The target is ribosomal protein S18-alanine N-acetyltransferase from an Acidimicrobiales bacterium.

Target sequence: MMAQPDPSGQPVQVVVAPMRTKDLRGVLRIEEAVFPQPWSHRLFVEELSQRKTRAYRAAWVGRQIVGFAGQMFIDDESHVNNIAVDPGWQHRGLGAALLLDLVRTGLARGARHLTLEVRVGNKAALALYRTFGMAPVGVRPNYYPATGEDALIMWARDIDSDSYAERLEAVEASLPADLAVTSRR

Starting minibinder sequence: MLSEEEILELFKESDLSEEQFESFYKSQLEAYREYYKKKGEPFTPEVVKRFEKYFKYILRVYRRYRSEQ

Structure prediction before any mutation:
């Protein structure tokens, strides 16, 4: 069954904004759909309360949350804690848009490096992270208890450099033309 | 668990110096402490020792990769 085209012919308007406690119903719906061991409501509340060392973002289409991402800061490093897209919205560039917003949020907070853990078998996520200049620097065995899967640790250094800013512009330019993404504070 | 050869293939994309690799250890240990906190599990000396063992292994594989370039 083919998806219906947007009758307006206009790009889908995506707003990425701070995640709030009142958003957690929509966030948890996606969390539970995407992750084998979803975070609890309480864990999200605790993360959101640590404003000095955390930044969490939600992506909206109209009144619907369609994705989210969050990070913690250790020294001058942004550590991506999660990035998730509603299954009905995947493969449309929202993962890249969320990571782009997260990196820019981290830069505004003084981050100079970006790191994360990813399942070694998650090829789509690995491809995404490589477009952000991330490369493997380690492995954490049995990091994902539900599956016993190893995590690959990936890192991009000097994200505050001019050459990395050019990379971010190239990523933004490669986003699908049918998405119009606005970041709000 | 990834084999040593799979890890070597991944390192073909890395441009980190050995000093950058080693400085990474401290922040990665703190990230691992946060992971245990989120799990509700104690971050014991045995967990730290396990982390150190794997970090040394990865560093050894990285050194092999660099010596073969």
């Amino acid at each position: 069954m083919m998806a219906q085209p947007d009758p307006s012919g206009q790009p889908v308007q995506v707003v990425v904004a701070p995640m709030r406690t009142k958003d957690l119903r929509g966030v948890l719906r996606i969390e539970e759909a995407v992750f084998p061991q979803p975070w609890s409501h309480r864990l999200f509340v605790e993360e959101l309360s640590q404003r000095k060392t955390r930044a969490y973002r939600a992506a909206w289409v109209g009144r619907q949350i369609v994705g989210f991402a969050g990070q913690m800061f250790i020294d001058d490093e942004s550590h991506v804690n999660n990035i998730a897209v509603d299954p009905g919205w995947q493969h449309r560039g929202l993962g890249a848009a969320l990571l782009l917003d997260l990196v820019r949020t981290g830069l505004a907070r003084g981050a100079r490096h970006l790191t994360l853990e990813v399942r070694v078998g998650n090829k789509a996520a690995l491809a995404l992270y490589r477009t952000f200049g991330m490369a493997p620097v380690g492995v954490r065995p049995n990091y994902y208890p539900a599956t016993g899967e190893d995590a690959l640790i990936m890192w991009a250094r000097d994200i505050d450099s001019d050459s990395y800013a050019e990379r971010l512009e190239a990523v933004e330019a490669s986003l699908p033309a049918d998405l119009a993404v606005t970041s709000r504070r | 668990m990834l084999s040593e050869e799979e890890i070597l293939e991944l390192f073909k994309e890395s441009d980190l110096s050995e000093e950058q690799f080693e400085s990474f250890y401290k922040s990665q240990l703190e990230a691992y402490r946060e992971y245990y906190k989120k799990k509700g599990e104690p971050f014991t000396p045995e967990v730290v020792k396990r982390f150190e063992k794997y970090f040394k292994y990865i560093l050894r594989v990285y050194r092999r990769y660099r010596s073969e370039q």

All structures and binding outcomes here are computed predictions, with no experimental measurements behind them.

## Round 1: Positions 24 and 28

F24I and Q28F, written together as F24->I + Q28->F, reduced predicted target engagement relative to the starting parent. In the binder's second helix, F24 had packed against target T115, V137, I153 and W155, while Q28 hydrogen-bonded to T115 and R140. Phenylalanine cannot replace those side-chain bonds, but the variant had no reliable pose, and neither mutation could be blamed separately.

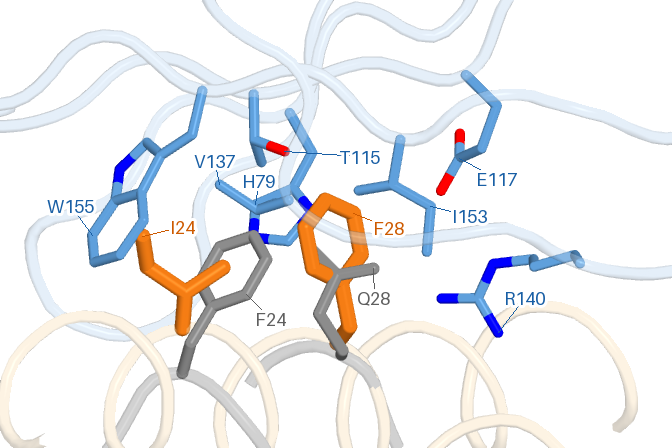
F24->I + Q28->F laid onto the parent's pose near target T115, R140 and W155, with old side chains gray, new ones orange and target residues blue. Here and below, any dashes link polar atoms that lie close in one sampled model; some don't hold up in repeat predictions, and the text doesn't count them.

## Round 2: Position 13

With E13->A, the predicted interaction suffered. Binder loop residue E13 had packed against target R130 and formed a salt bridge with it. Losing that charge pair was a plausible cause, although the variant could not be placed confidently.

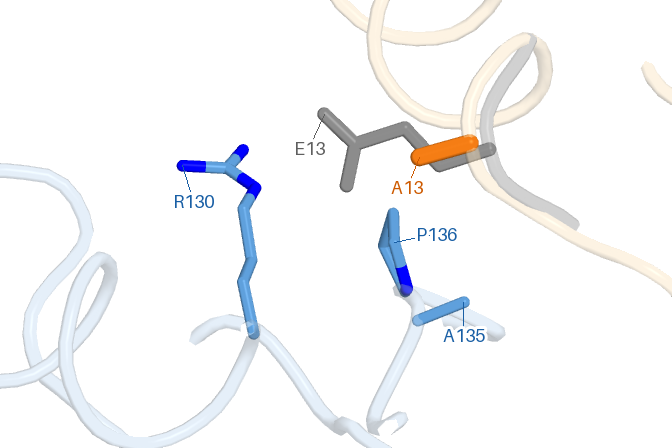
E13->A laid onto the parent's pose near target R130, A135 and P136.

## Round 3: Position 54

Once Y54->N was introduced, the modelled interaction strengthened. The tyrosine, in the binder's third helix, had packed on target P141. Asparagine kept that contact and added a hydrogen bond to the backbone of target V139, suggesting that a short amide suited this strand edge. This variant became the parent.

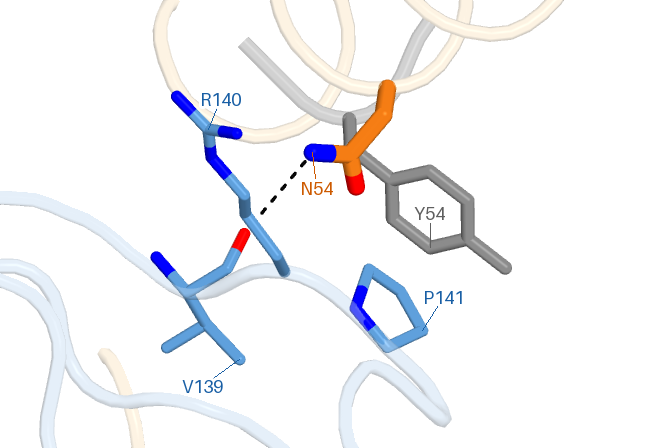
Y54->N beside target V139, R140 and P141.

## Round 4: Position 1

The M1->G variant was predicted to bind about as well as the parent, which was retained. The binder's terminal methionine had rested against target P141 and D150, whereas glycine only grazed D150. That packing apparently contributed little.

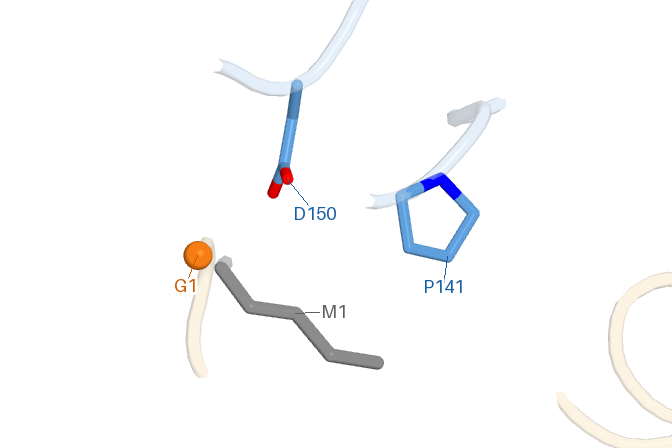
M1->G beside target P141 and D150.

## Round 5: Position 28

Q28->L sharply reduced predicted engagement. Leucine preserved the binder's packing on target I153, but the hydrogen bonds to target R140 disappeared and the pose shifted. Hydrophobic contact alone seemed a poor substitute for glutamine's amide.

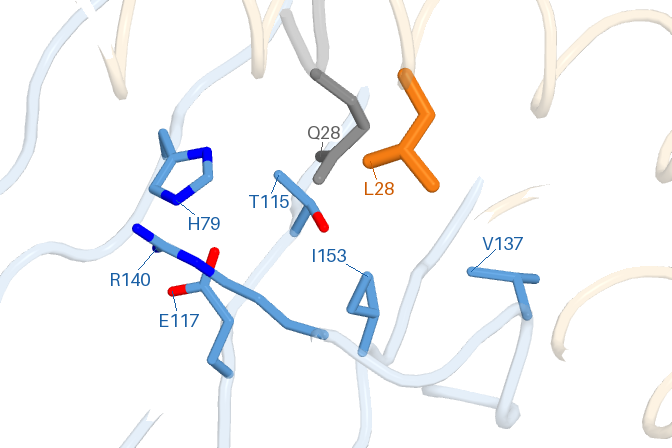
Q28->L among target T115, R140 and I153.

## Round 6: Position 14

With S14->W, the predicted interaction suffered badly. The binder's loop serine had only skimmed target A135, P136 and V137. Tryptophan packed on A135, while binder I7 lost contact with target V139. The large ring may have strained the loop, but the contacts did not explain so large a decline.

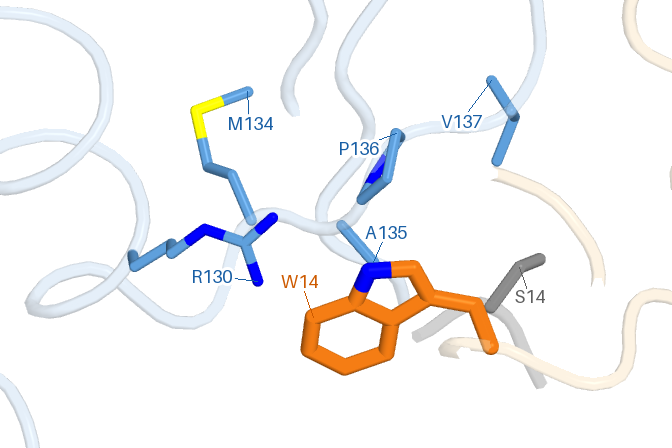
S14->W beside target A135, P136 and V137.

## Round 7: Positions 30 and 58

Once E30->Q + I58->L was introduced, the modelled interaction persisted essentially unaltered, and the parent stayed. Binder residue 30 packed on target I74 with or without its charge. At binder position 58, either hydrophobic side chain lay only loosely against target G138 and V139.

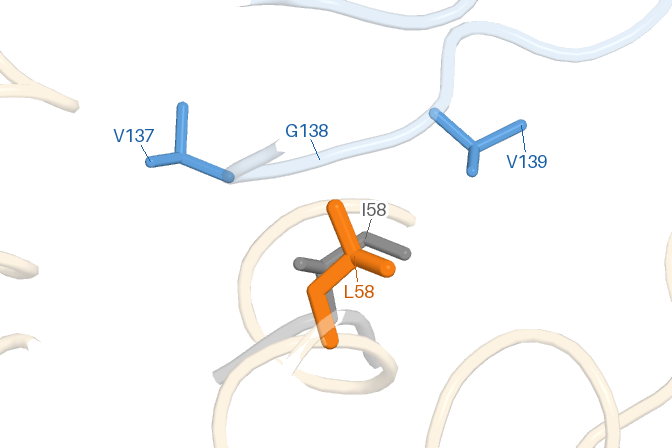
I58->L near target V137, G138 and V139.

## Round 8: Positions 32 and 34

The Y32->W + E34->L variant was predicted to be a much weaker binder than the parent. At binder position 32, tryptophan kept contact with target R140 but lost Y143. At position 34, leucine still packed on target M72 but gave up the salt bridge to R54, while also removing a like-charge approach to E47. Either mutation could have caused the decline.

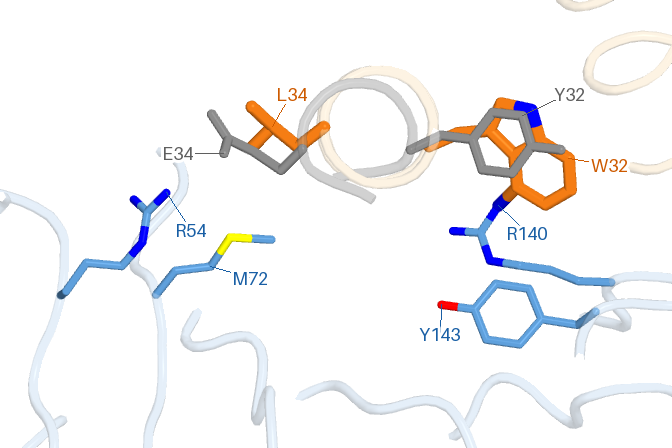
Y32->W + E34->L near target R54, M72, R140 and Y143.

## Round 9: Position 25

Y25->F left predicted engagement comparable to the parent's and was not carried forward. Neither ring at this position in the binder's second helix touched the target consistently, so the hydroxyl had no evident interface role.

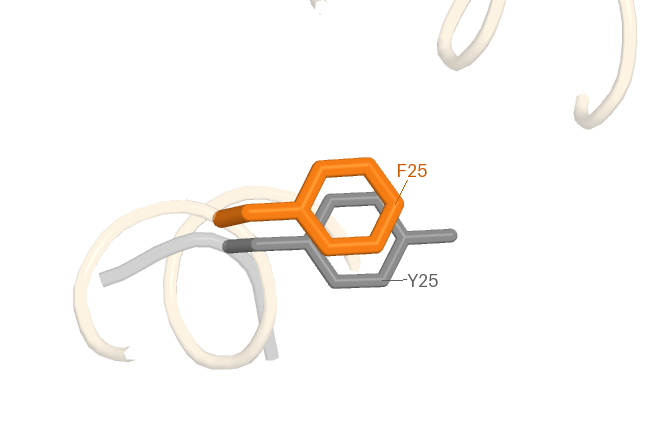
Y25->F, with no target residue close enough to be drawn.

## Round 10: Positions 21 and 24

With F21->L + F24->S, the predicted interaction benefited greatly, and this variant became the parent. Binder L21 kept the packing on target V137. S24 still touched V137 and W155, as phenylalanine had, and added a hydrogen bond to target R157.

The pose also shifted. Binder L2 exchanged its contacts with target V139 and D150 for packing on L152, E6 formed a salt bridge with target K123, and E9 gained a backbone hydrogen bond to target R130. Removing two bulky rings may have let the binder settle differently, although neither mutation was tested alone.

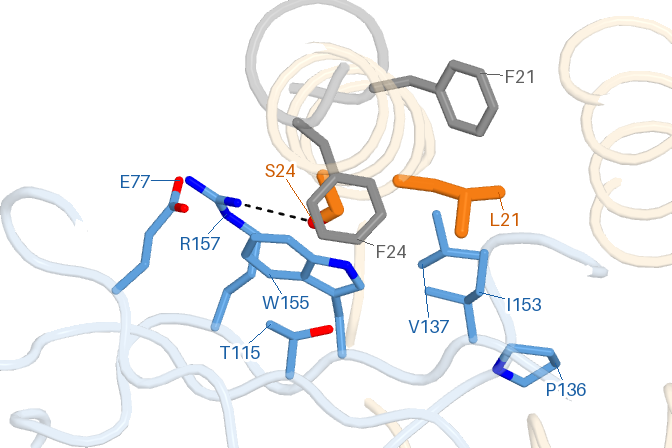
F21->L + F24->S near target V137, W155 and R157.

## Round 11: Position 27

Once S27->I was introduced, the modelled interaction weakened markedly. Binder S27 had hydrogen-bonded to target E77 and packed on W155. Isoleucine, which has no hydroxyl to offer a carboxylate, merely brushed E77. The pose moved, and binder S24 lost its bond to target R157, suggesting that the two serines worked together.

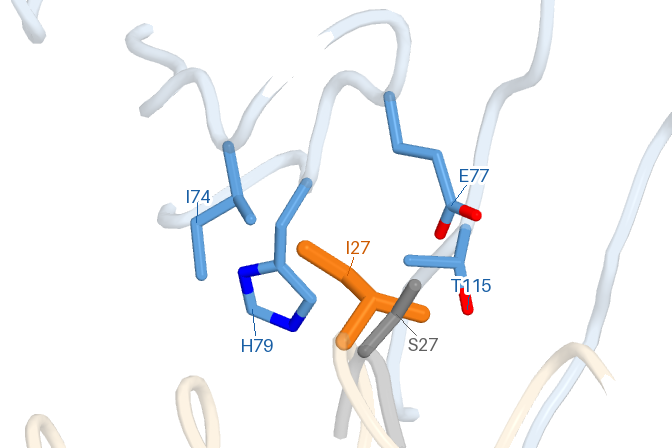
S27->I near target I74, E77 and H79, with the old binder laid onto the new pose.

## Round 12: Position 24

The S24->V variant was predicted to bind far more weakly than the parent. Valine touched target W155 but lost V137 and the hydrogen bond to R157. The pose shifted, undoing the contacts that binder L2, E6 and E9 had gained in round 10. Serine's small size and hydroxyl both plausibly supported the parent's arrangement.

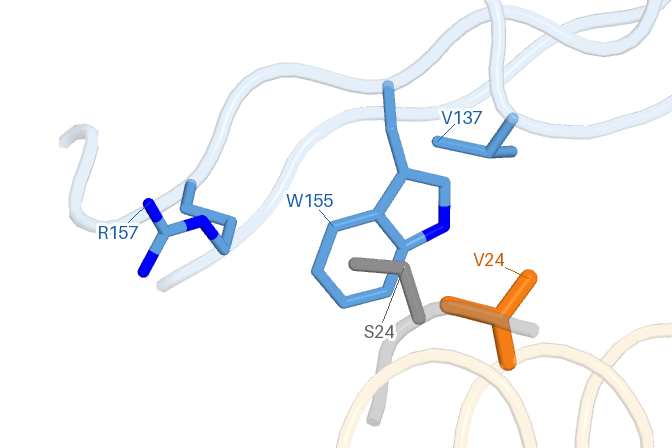
S24->V beside target V137, W155 and R157.

## Round 13: Position 7

I7->V had little effect on predicted engagement, so the parent was kept. Both side chains, in the binder's first helix, made only glancing contact with target P136, leaving little to lose by shortening isoleucine.

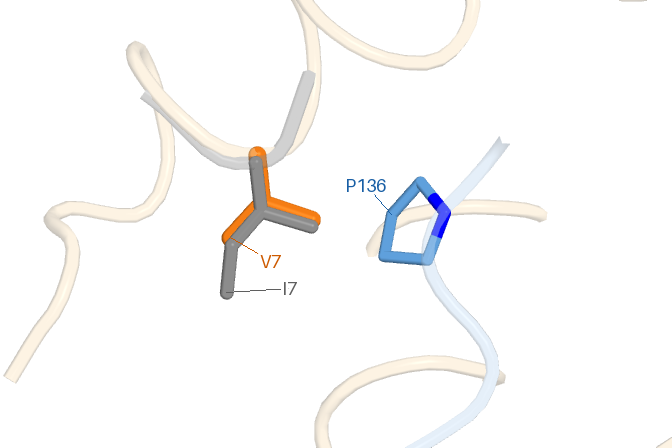
I7->V near target P136.

## Round 14: Positions 27 and 50

With S27->I + R50->Q, the predicted interaction suffered. Binder Q50 packed on target P141 as arginine had. Binder I27 retained contact with target W155, but the hydrogen bonds from position 27 to E77 and from S24 to R157 again vanished. The decline was smaller than with S27->I alone, for reasons the contacts left unclear.

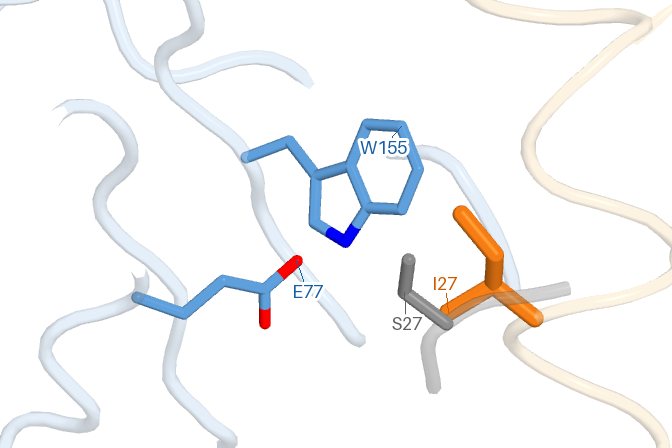
S27->I beside target E77 and W155.

## Round 15: Positions 13 and 27

Once E13->A + S27->I was introduced, the modelled interaction weakened severely. Binder A13 still touched target R130 but lost the salt bridge, along with a backbone hydrogen bond to target R167. Binder I27 again failed to bond to target E77. Because S27->I alone had been very costly, alanine's share was uncertain.

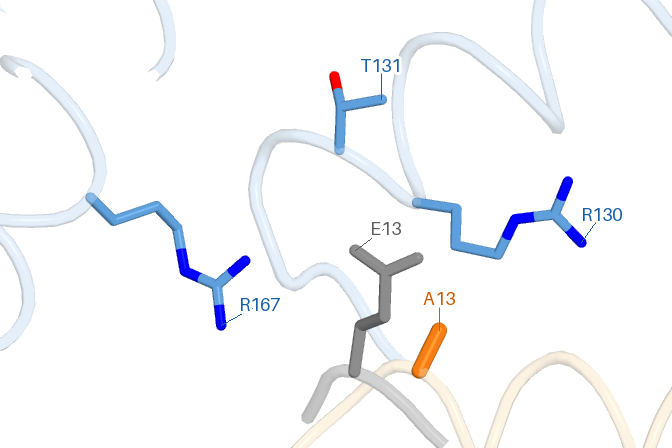
E13->A near target R130, T131 and R167.

## Round 16: Position 24

The S24->I variant was predicted to be a far weaker binder than the parent. Isoleucine packed on target V137, W155 and R157, yet lost serine's hydrogen bond to R157. Bonds from binder Q20, Q28 and Y32 to target D158, T115 and E117, respectively, also disappeared. As with valine, a branched hydrophobic side chain seemed to disturb the surrounding polar network.

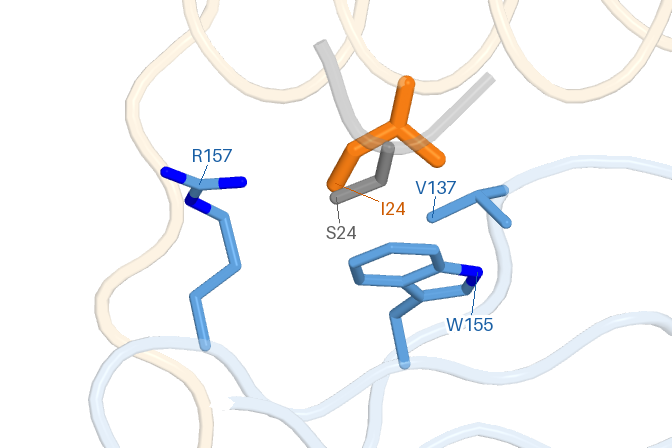
S24->I against target V137, W155 and R157.

## What the predictions favor

The best design came from round 10 and carried Y54->N + F21->L + F24->S. It had a confidently modelled interface and was predicted to bind far better than the starting design.

Final sequence: MLSEEEILELFKESDLSEEQLESSYKSQLEAYREYYKKKGEPFTPEVVKRFEKNFKYILRVYRRYRSEQ

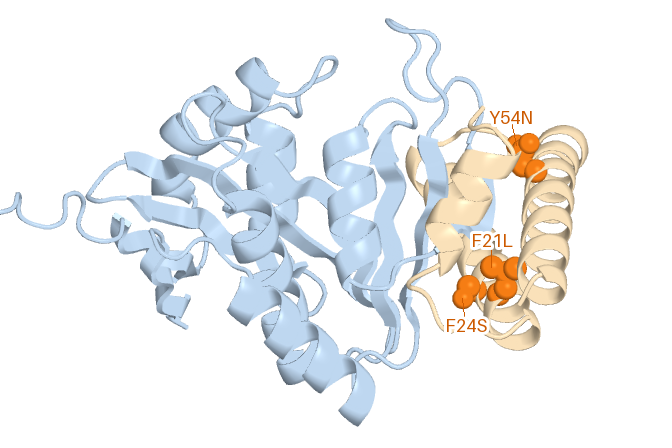
The final complex, with the target pale blue, the binder pale orange and side chains differing from the start shown as orange spheres.

The predictions favor small or polar side chains along the binder's second helix: serine at 24 for target R157, serine at 27 for E77, and glutamine at 28, which finally bonded to T115 and W155. They also favor asparagine at binder position 54 for the target's V139 backbone, and glutamate at 13 for R130.

Around these, the final model placed binder L2, L10, F11, L21 and I58 on hydrophobic target residues, including V120, L126, P136 and V137. Binder E6 and E9 paired with target K123 and R130, and Y32 with E117, though none of these was tested alone. Positions 1, 7, 25, 30 and 58 tolerated the changes tried.

The predictions argue against branched hydrophobic side chains at binder positions 24, 27 and 28, alanine at 13, tryptophan at 14, and the combination Y32->W + E34->L. Above all, they favor preserving well-placed hydrogen bonds over adding hydrophobic bulk.